The starting design is an antibody Fv modelled against bacterial arsenate reductase. Every structure and outcome here is a computational prediction, and none comes from an assay.

Target: MLKIYEYKNCSTCKKAIKFLDSSDLEYKAIPIVDQPPSKAEIKKMLSYLDGDIKKLFNTSGQVYREMGLKEQLPNMSSTEAIELLSEHGKLIKRPFLIGKDFGTVGFKEDRWSDLLL

Starting design: VH: QVQLVQSGAEVKKPGASVKVSCKAFGYDFKYHNLHWVRQAPGQGLEWVGWIRPHDGKTNYAQKFQGRVTMTRDTSISTAYMELSRLRSDDTAVYYCARRRGRRKGLDIWGQGTMVTVSS VL: DIQMTQSPSSVSASVGDRVTIACRASESIDSYLNWYQQRPGKAPQLLIYAASRLQSGVPSRFSGSGSGTDFTLTINSLQPEDFATYYCQQTNPRTATFGGGTKLEIK

Predicted complex (target, then binder):
Amino acid sequence: MLKIYEYKNCSTCKKAIKFLDSSDLEYKAIPIVDQPPSKAEIKKMLSYLDGDIKKLFNTSGQVYREMGLKEQLPNMSSTEAIELLSEHGKLIKRPFLIGKDFGTVGFKEDRWSDLLL
Amino acid sequence: QVQLVQSGAEVKKPGASVKVSCKAFGYDFKYHNLHWVRQAPGQGLEWVGWIRPHDGKTNYAQKFQGRVTMTRDTSISTAYMELSRLRSDDTAVYYCARRRGRRKGLDIWGQGTMVTVSS
Amino acid sequence: DIQMTQSPSSVSASVGDRVTIACRASESIDSYLNWYQQRPGKAPQLLIYAASRLQSGVPSRFSGSGSGTDFTLTINSLQPEDFATYYCQQTNPRTATFGGGTKLEIK
């Protein structure tokens, strides 16, 4: 089952949902703030991002800035980062798309076409 | 309601080119890959290639590299396959067919376009 | 390109019989294998996708199995409308090559 963790007021998420609907793909949409991805899903996504922990973060977000994560993240273990993301859905880069054997964050039409079409 | 409608039959001489069209109805043309498949008289199905309509990306069977060009016009939901330097063994029915996602098969087929190559 | 070998090339059978058709890929294609039925003078019709999943509207007497390189289509209790040519097709990500076909004829 294809899952998309998304935020209703995010224009990029709306574009991603339109892409999925236009492609007639079956998926489950999950509100990322209320129900963030599990630690296991975040760890799996990290592997799909070649271990680049910063890519998991919504670095332009207010919560990211307020927590001072730009300064803290370089000194944070991946275990600590995954725990933090699982507890704070607003910190997670969205849309967060995860399938059986692939995943990506953020919407890019050419990348999503390569993964899904 | 969902259908693919192809252009009419063509008769060509060796060395010429042919361009077959395939117009889509009843679904979002941009986000379903469109395949071209041919069948010579009395023979099996032979995959020619596919096009991804929203960005025009293509992939061709090795046998047709250098002779086939697939294009589309998304404003009229139409795909095209052009085959050049025609030979008598290119005589076949050419089908377009839609693939619904990476893990699905070709679920909607056009009616076929007969291309006859004879001197 | 991945080569698909289909066997037998033809089979004679009676209404009510069980028929099995085989398809082998030249390299592993996981479960990216489809089956089509083609009646004379008609476009092919999708029967099975992802090796074993029945397309909507296809009778349950059709079933598919296999993964990797070896796949089968099984037709239980043949009906008169099942006498047609059957094709397998791989769709492992970049290409979509067909097997040579199996003609199913009435005995």

Numbering is sequential along each chain. Binder residues are marked VH or VL, and unmarked residues belong to the target.

VH makes the initial contacts. In CDR-H1, VH Y31 and VH H32 lie against F19, S22, S23 and D24. In CDR-H2, VH R52, VH H54 and VH K57 meet the helix bearing E109, S113 and D114. In CDR-H3, VH R100 and VH R102 hydrogen-bond to target backbone, while VH R103 pairs with D101. Each step modifies the template, the best design so far.

## Step 1: Two VL loops

Problem: Neither VL S31 in CDR-L1 nor VL A96 in CDR-L3 touches the target steadily. What does VL S31D/A96L do?

Solution: The predicted effect is positive, and both substitutions enter the template. VL D31 and neighbouring VL D30 form salt bridges with K100, and VH N33 settles against L117. VL L96 makes no lasting contact, so charge pairing is the likelier cause, though neither substitution is tested alone.

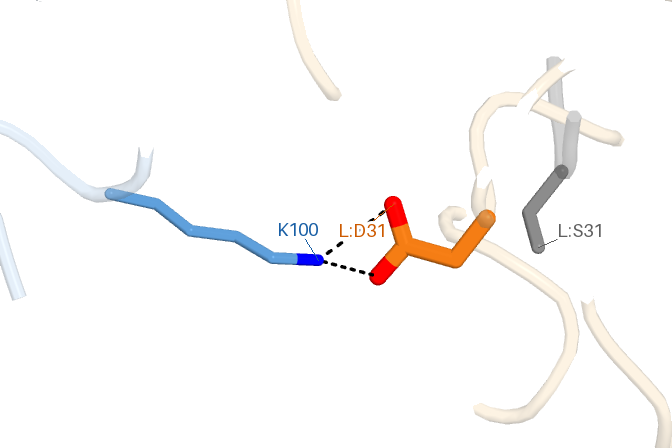
VL S31D beside K100, with the old side chain gray, the new one orange and the target blue. Dashes in these pictures mark polar contacts in a single prediction; the text follows the consensus of the predictions, so the two can differ.

## Step 2: A CDR-H2 lysine

Problem: VH K57 forms a salt bridge with D114. How does VH K57Y fare?

Solution: It is expected to hurt, so lysine stays. Tyrosine finds no steady partner, suggesting that this acidic spot favors a positive charge.

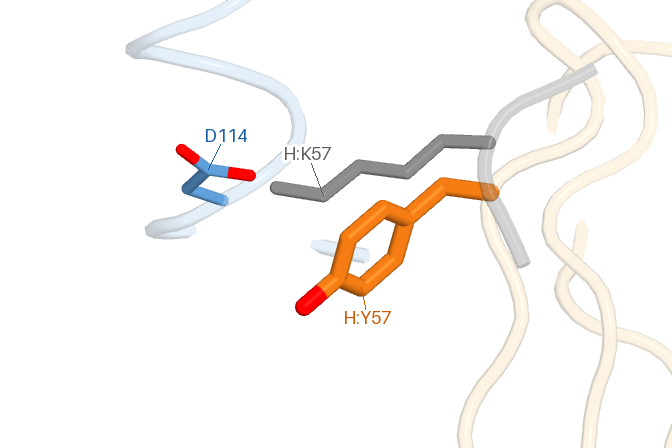
VH K57Y beside D114.

## Step 3: Across three loops

Problem: VH D28 grazes S22, VH G101 brushes L25 and L116, and VL D31 pairs with K100. What follows from VH D28Y/G101A with VL D31S?

Solution: The predicted effect is strongly negative, and the template stands. No reliable pose emerges. Lost charge pairing or crowding in CDR-H3 could contribute, but the causes cannot be separated.

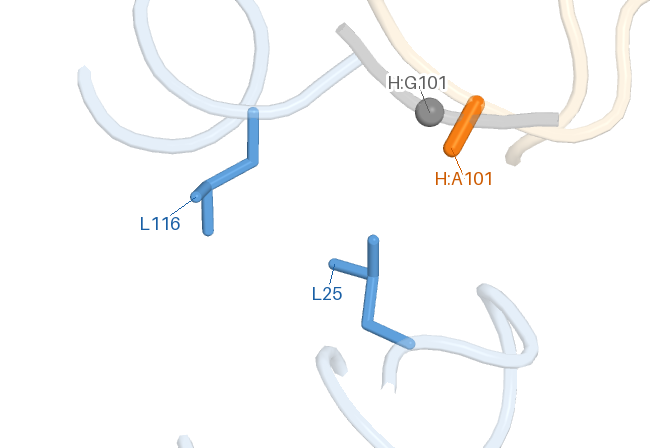
VH G101A with L25 and L116.

## Step 4: Acid to amide

Problem: VH D55 in CDR-H2 has no regular target partner. Does VH D55N matter?

Solution: Predicted binding is essentially unchanged, and the substitution is not kept. Asparagine hydrogen-bonds to D110 and VH R100 rests against D24, so added contacts need not bring a gain.

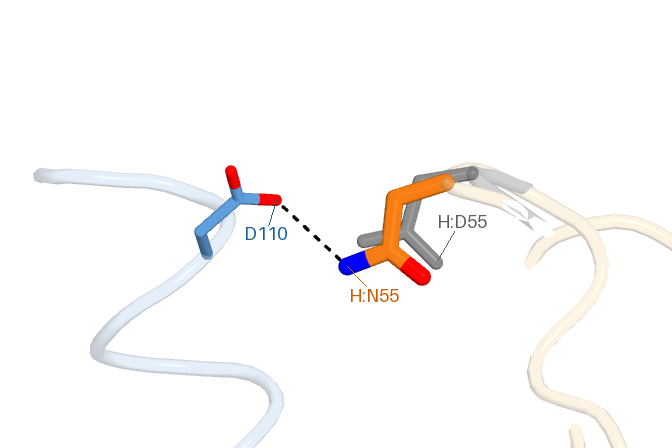
VH D55N beside D110.

## Step 5: CDR-H1 and CDR-L1

Problem: VH D28 skims S22, VH N33 lies against L117, and VL Y32 hydrogen-bonds to D101. What about VH D28Y/N33F with VL Y32V?

Solution: The combination is expected to hurt greatly and is dropped. The pose is too uncertain to interpret. Valine cannot supply tyrosine's hydrogen bond, and the new rings may fit poorly, but no single cause is established.

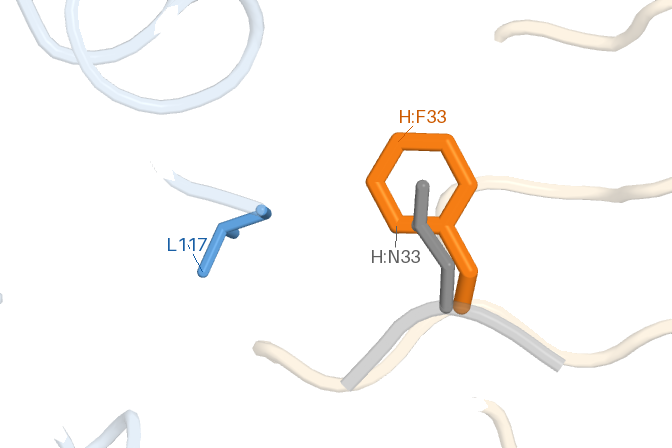
VH N33F beside L117.

## Step 6: Arginine to tyrosine

Problem: In the template, VH R103 of CDR-H3 sits near the likewise positive K100. What does VH R103Y do?

Solution: It is expected to help and is carried forward. Tyrosine lies against K100 and F102 and hydrogen-bonds to the K100 backbone, while VH R102 also reaches F102. Exchanging charge repulsion for aromatic packing probably explains the gain.

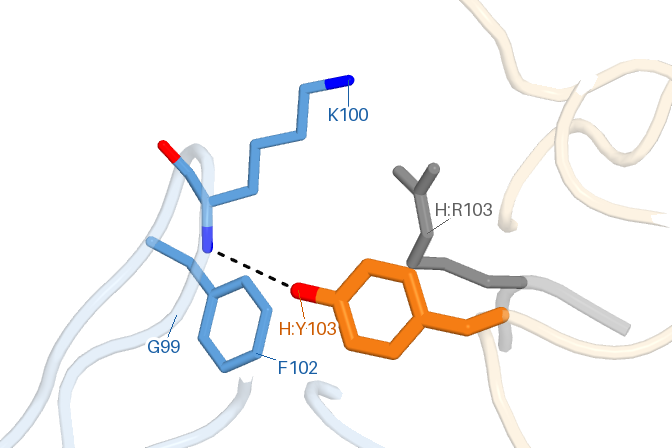
VH R103Y with G99, K100 and F102.

## Step 7: The base of CDR-H3

Problem: VH R99 makes no sustained contact with the target. Does VH R99A change anything?

Solution: The predicted effect is positive, and alanine joins the template without itself engaging the target. VH R102 trades D101 and F102 for L117 and the D114 backbone, and VH Y103 loses its bond to K100. The loop may settle differently, but these contacts do not clearly explain the benefit.

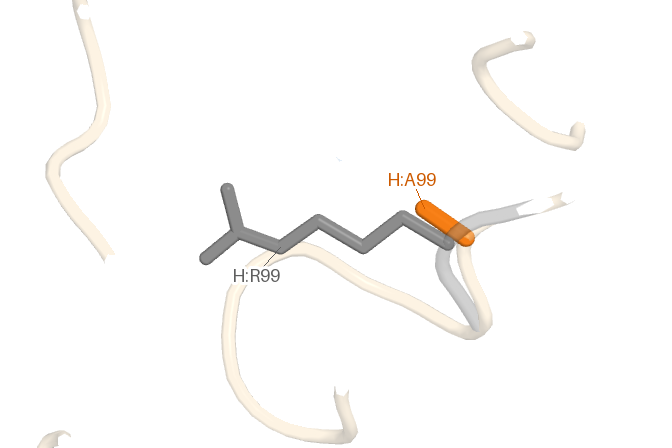
Close-up of VH R99A.

## Step 8: Both chains

Problem: VH H54 touches E109 and hydrogen-bonds to S113. VL D30 pairs with K100 but lies near acidic D101, and VL P93 has no steady contact. How does VH H54L with VL D30S/P93S fare?

Solution: Together they are expected to help, and all are kept. VL S30 hydrogen-bonds to K100, plausibly relieving repulsion from D101. VH L54 retains only the E109 contact. VL S93 has no partner, but VL R94 now bonds to the L117 backbone. Meanwhile, VH Y31 loses its packing against E109, and VH R100 its bond to D24. No one substitution can take the credit.

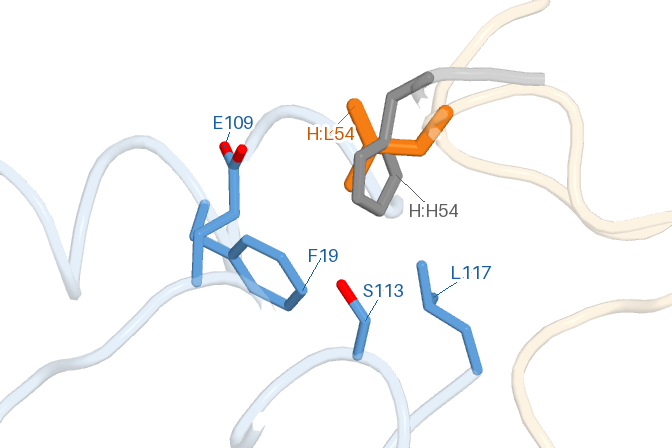
VH H54L with F19, E109, S113 and L117.

## Step 9: A proline in CDR-L3

Problem: VL T95 does not consistently touch the target. What does VL T95P bring?

Solution: The predicted effect is negative, so threonine remains. VL R94 lets go of L117, VH R102 leaves L116, and VH R100 exchanges its E26 salt bridge for a bond to the D24 backbone. Proline makes no steady contact and may act by constraining the loop.

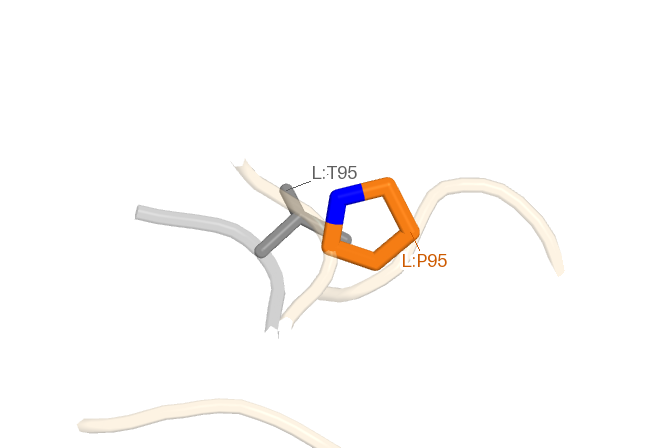
Close-up of VL T95P.

## Step 10: A charge in CDR-L3

Problem: VL N92 also lacks a stable target contact. What happens with VL N92K?

Solution: The predicted effect is neutral, and the template holds. Lysine apparently finds no acid to pair with, and the salt bridge from VH R100 to E26 disappears without evident cost.

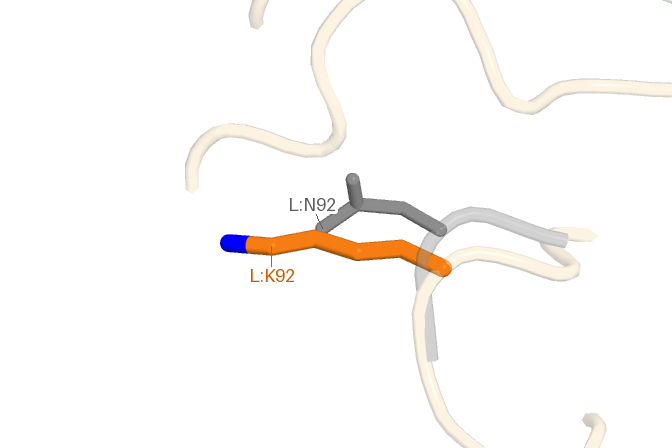
Close-up of VL N92K.

## Step 11: Two rings in VH

Problem: VH L54 rests on E109, and VH Y103 now only brushes F102 and L115. What does VH L54H/Y103F do?

Solution: The prediction hardly moves, and neither is adopted. Histidine regains its S113 bond, phenylalanine lies against F102, and VH Y31 again presses on E109. This suggests that neither the leucine nor the tyrosine hydroxyl is essential.

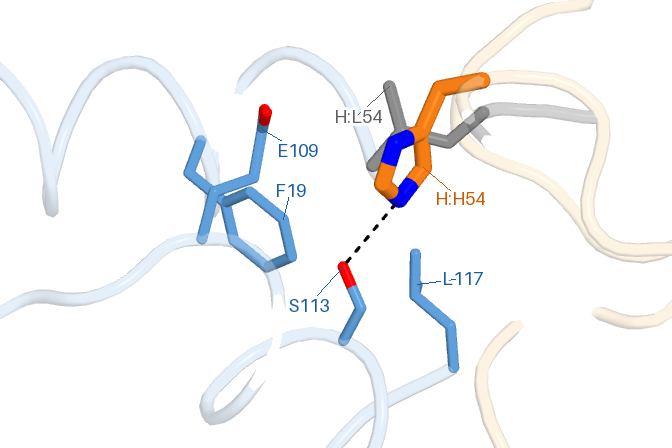
VH L54H with F19, E109, S113 and L117.

## Step 12: Three polar VL residues

Problem: VL S30 and VL D31 engage K100, while VL R94 bonds to the L117 backbone. How does VL S30W/D31Y/R94M fare?

Solution: A large negative effect is predicted, and the set is discarded. VL W30 leans on D101 and VL Y31 on K100, methionine has no steady contact, and VH R102 leaves L116. Packing seems a poor replacement for polar bonds to these groups.

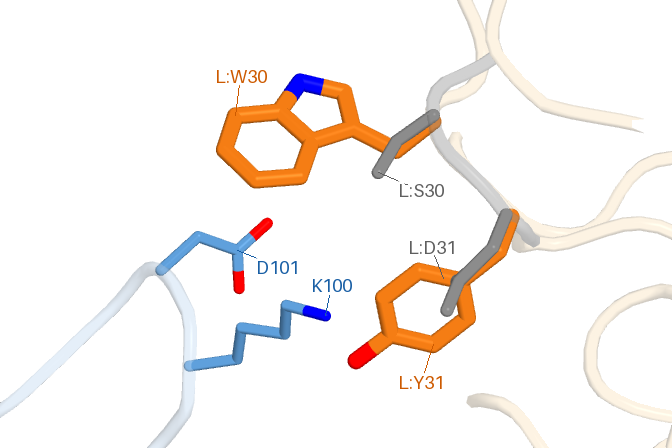
VL S30W/D31Y with K100 and D101.

## Step 13: Tyrosine to histidine

Problem: VH Y31 covers F19, S22 and S23 and hydrogen-bonds to E109. What follows from VH Y31H?

Solution: Little difference is expected, and tyrosine stays. Histidine covers the same patch without the E109 bond, while VH R100 regains the D24 backbone. Ring packing may matter more here than the hydroxyl.

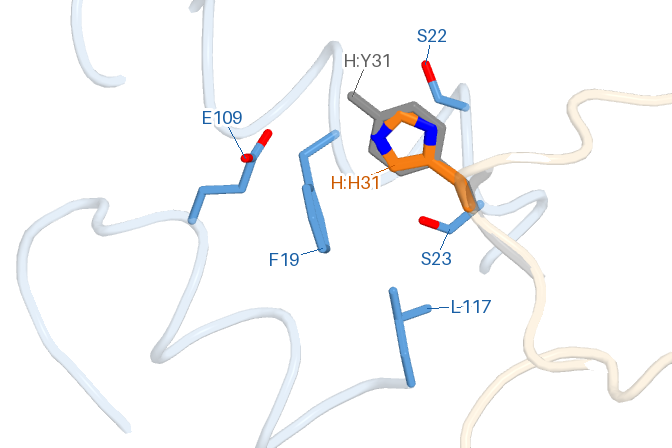
VH Y31H with F19, S22, S23, E109 and L117.

## Step 14: CDR-H3 and CDR-L1

Problem: VH G101 lightly touches L25 and L116, and VL S30 and VL D31 hold K100. What about VH G101N with VL S30F/D31G?

Solution: This is expected to hurt substantially, leaving the template unchanged. VH N101 bonds to the S23 and D24 backbone and meets L25, and its loop neighbours gain contacts. However, VL F30 merely grazes K100, VL G31 loses it, and CDR-H1 gives up hydrogen bonds to E109 and D24. Those losses probably outweigh the gains.

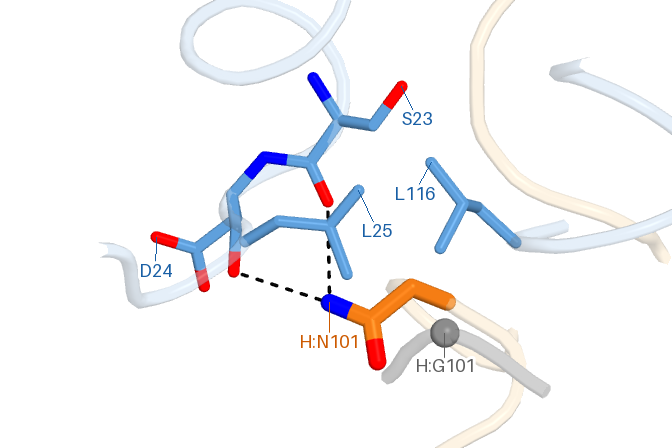
VH G101N with S23, D24, L25 and L116.

## What the target favors

The best design comes from step 8 and carries VH H54L/R99A/R103Y and VL D30S/S31D/P93S/A96L. It is predicted to bind far better than the start, with a confidently modelled interface.

Final design: VH: QVQLVQSGAEVKKPGASVKVSCKAFGYDFKYHNLHWVRQAPGQGLEWVGWIRPLDGKTNYAQKFQGRVTMTRDTSISTAYMELSRLRSDDTAVYYCARARGRYKGLDIWGQGTMVTVSS VL: DIQMTQSPSSVSASVGDRVTIACRASESISDYLNWYQQRPGKAPQLLIYAASRLQSGVPSRFSGSGSGTDFTLTINSLQPEDFATYYCQQTNSRTLTFGGGTKLEIK

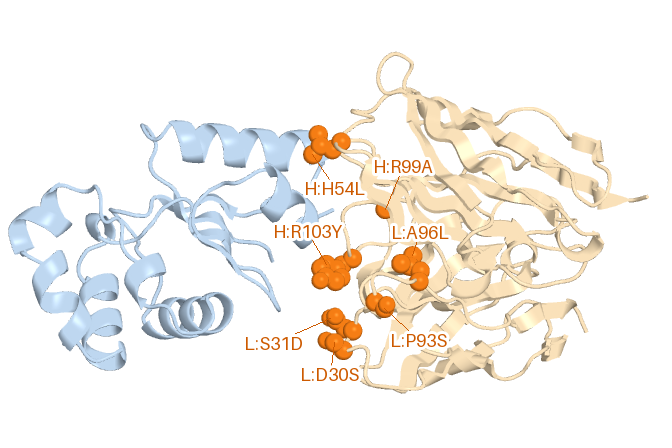
The final complex, with the target pale blue, the binder pale orange and side chains that differ from the start as orange spheres.

The predictions favor matching charge locally. D114 takes positive side chains at VH 52 and VH 57. The mixed K100 and D101 loop suits an acid at VL 31, a small neutral polar residue at VL 30, a hydrogen-bonding tyrosine at VL 32 and an uncharged aromatic at VH 103. A ring at VH 31 covers the F19 patch, while VH N33, VH R102 and VL R94 hold the target's C-terminal end.

The predictions disfavor trading the VH 57 lysine for tyrosine and placing proline at VL 95. Every combination that removes VL D31, enlarges VH G101 or includes VH D28Y is expected to hurt greatly, although none of those changes is tested alone.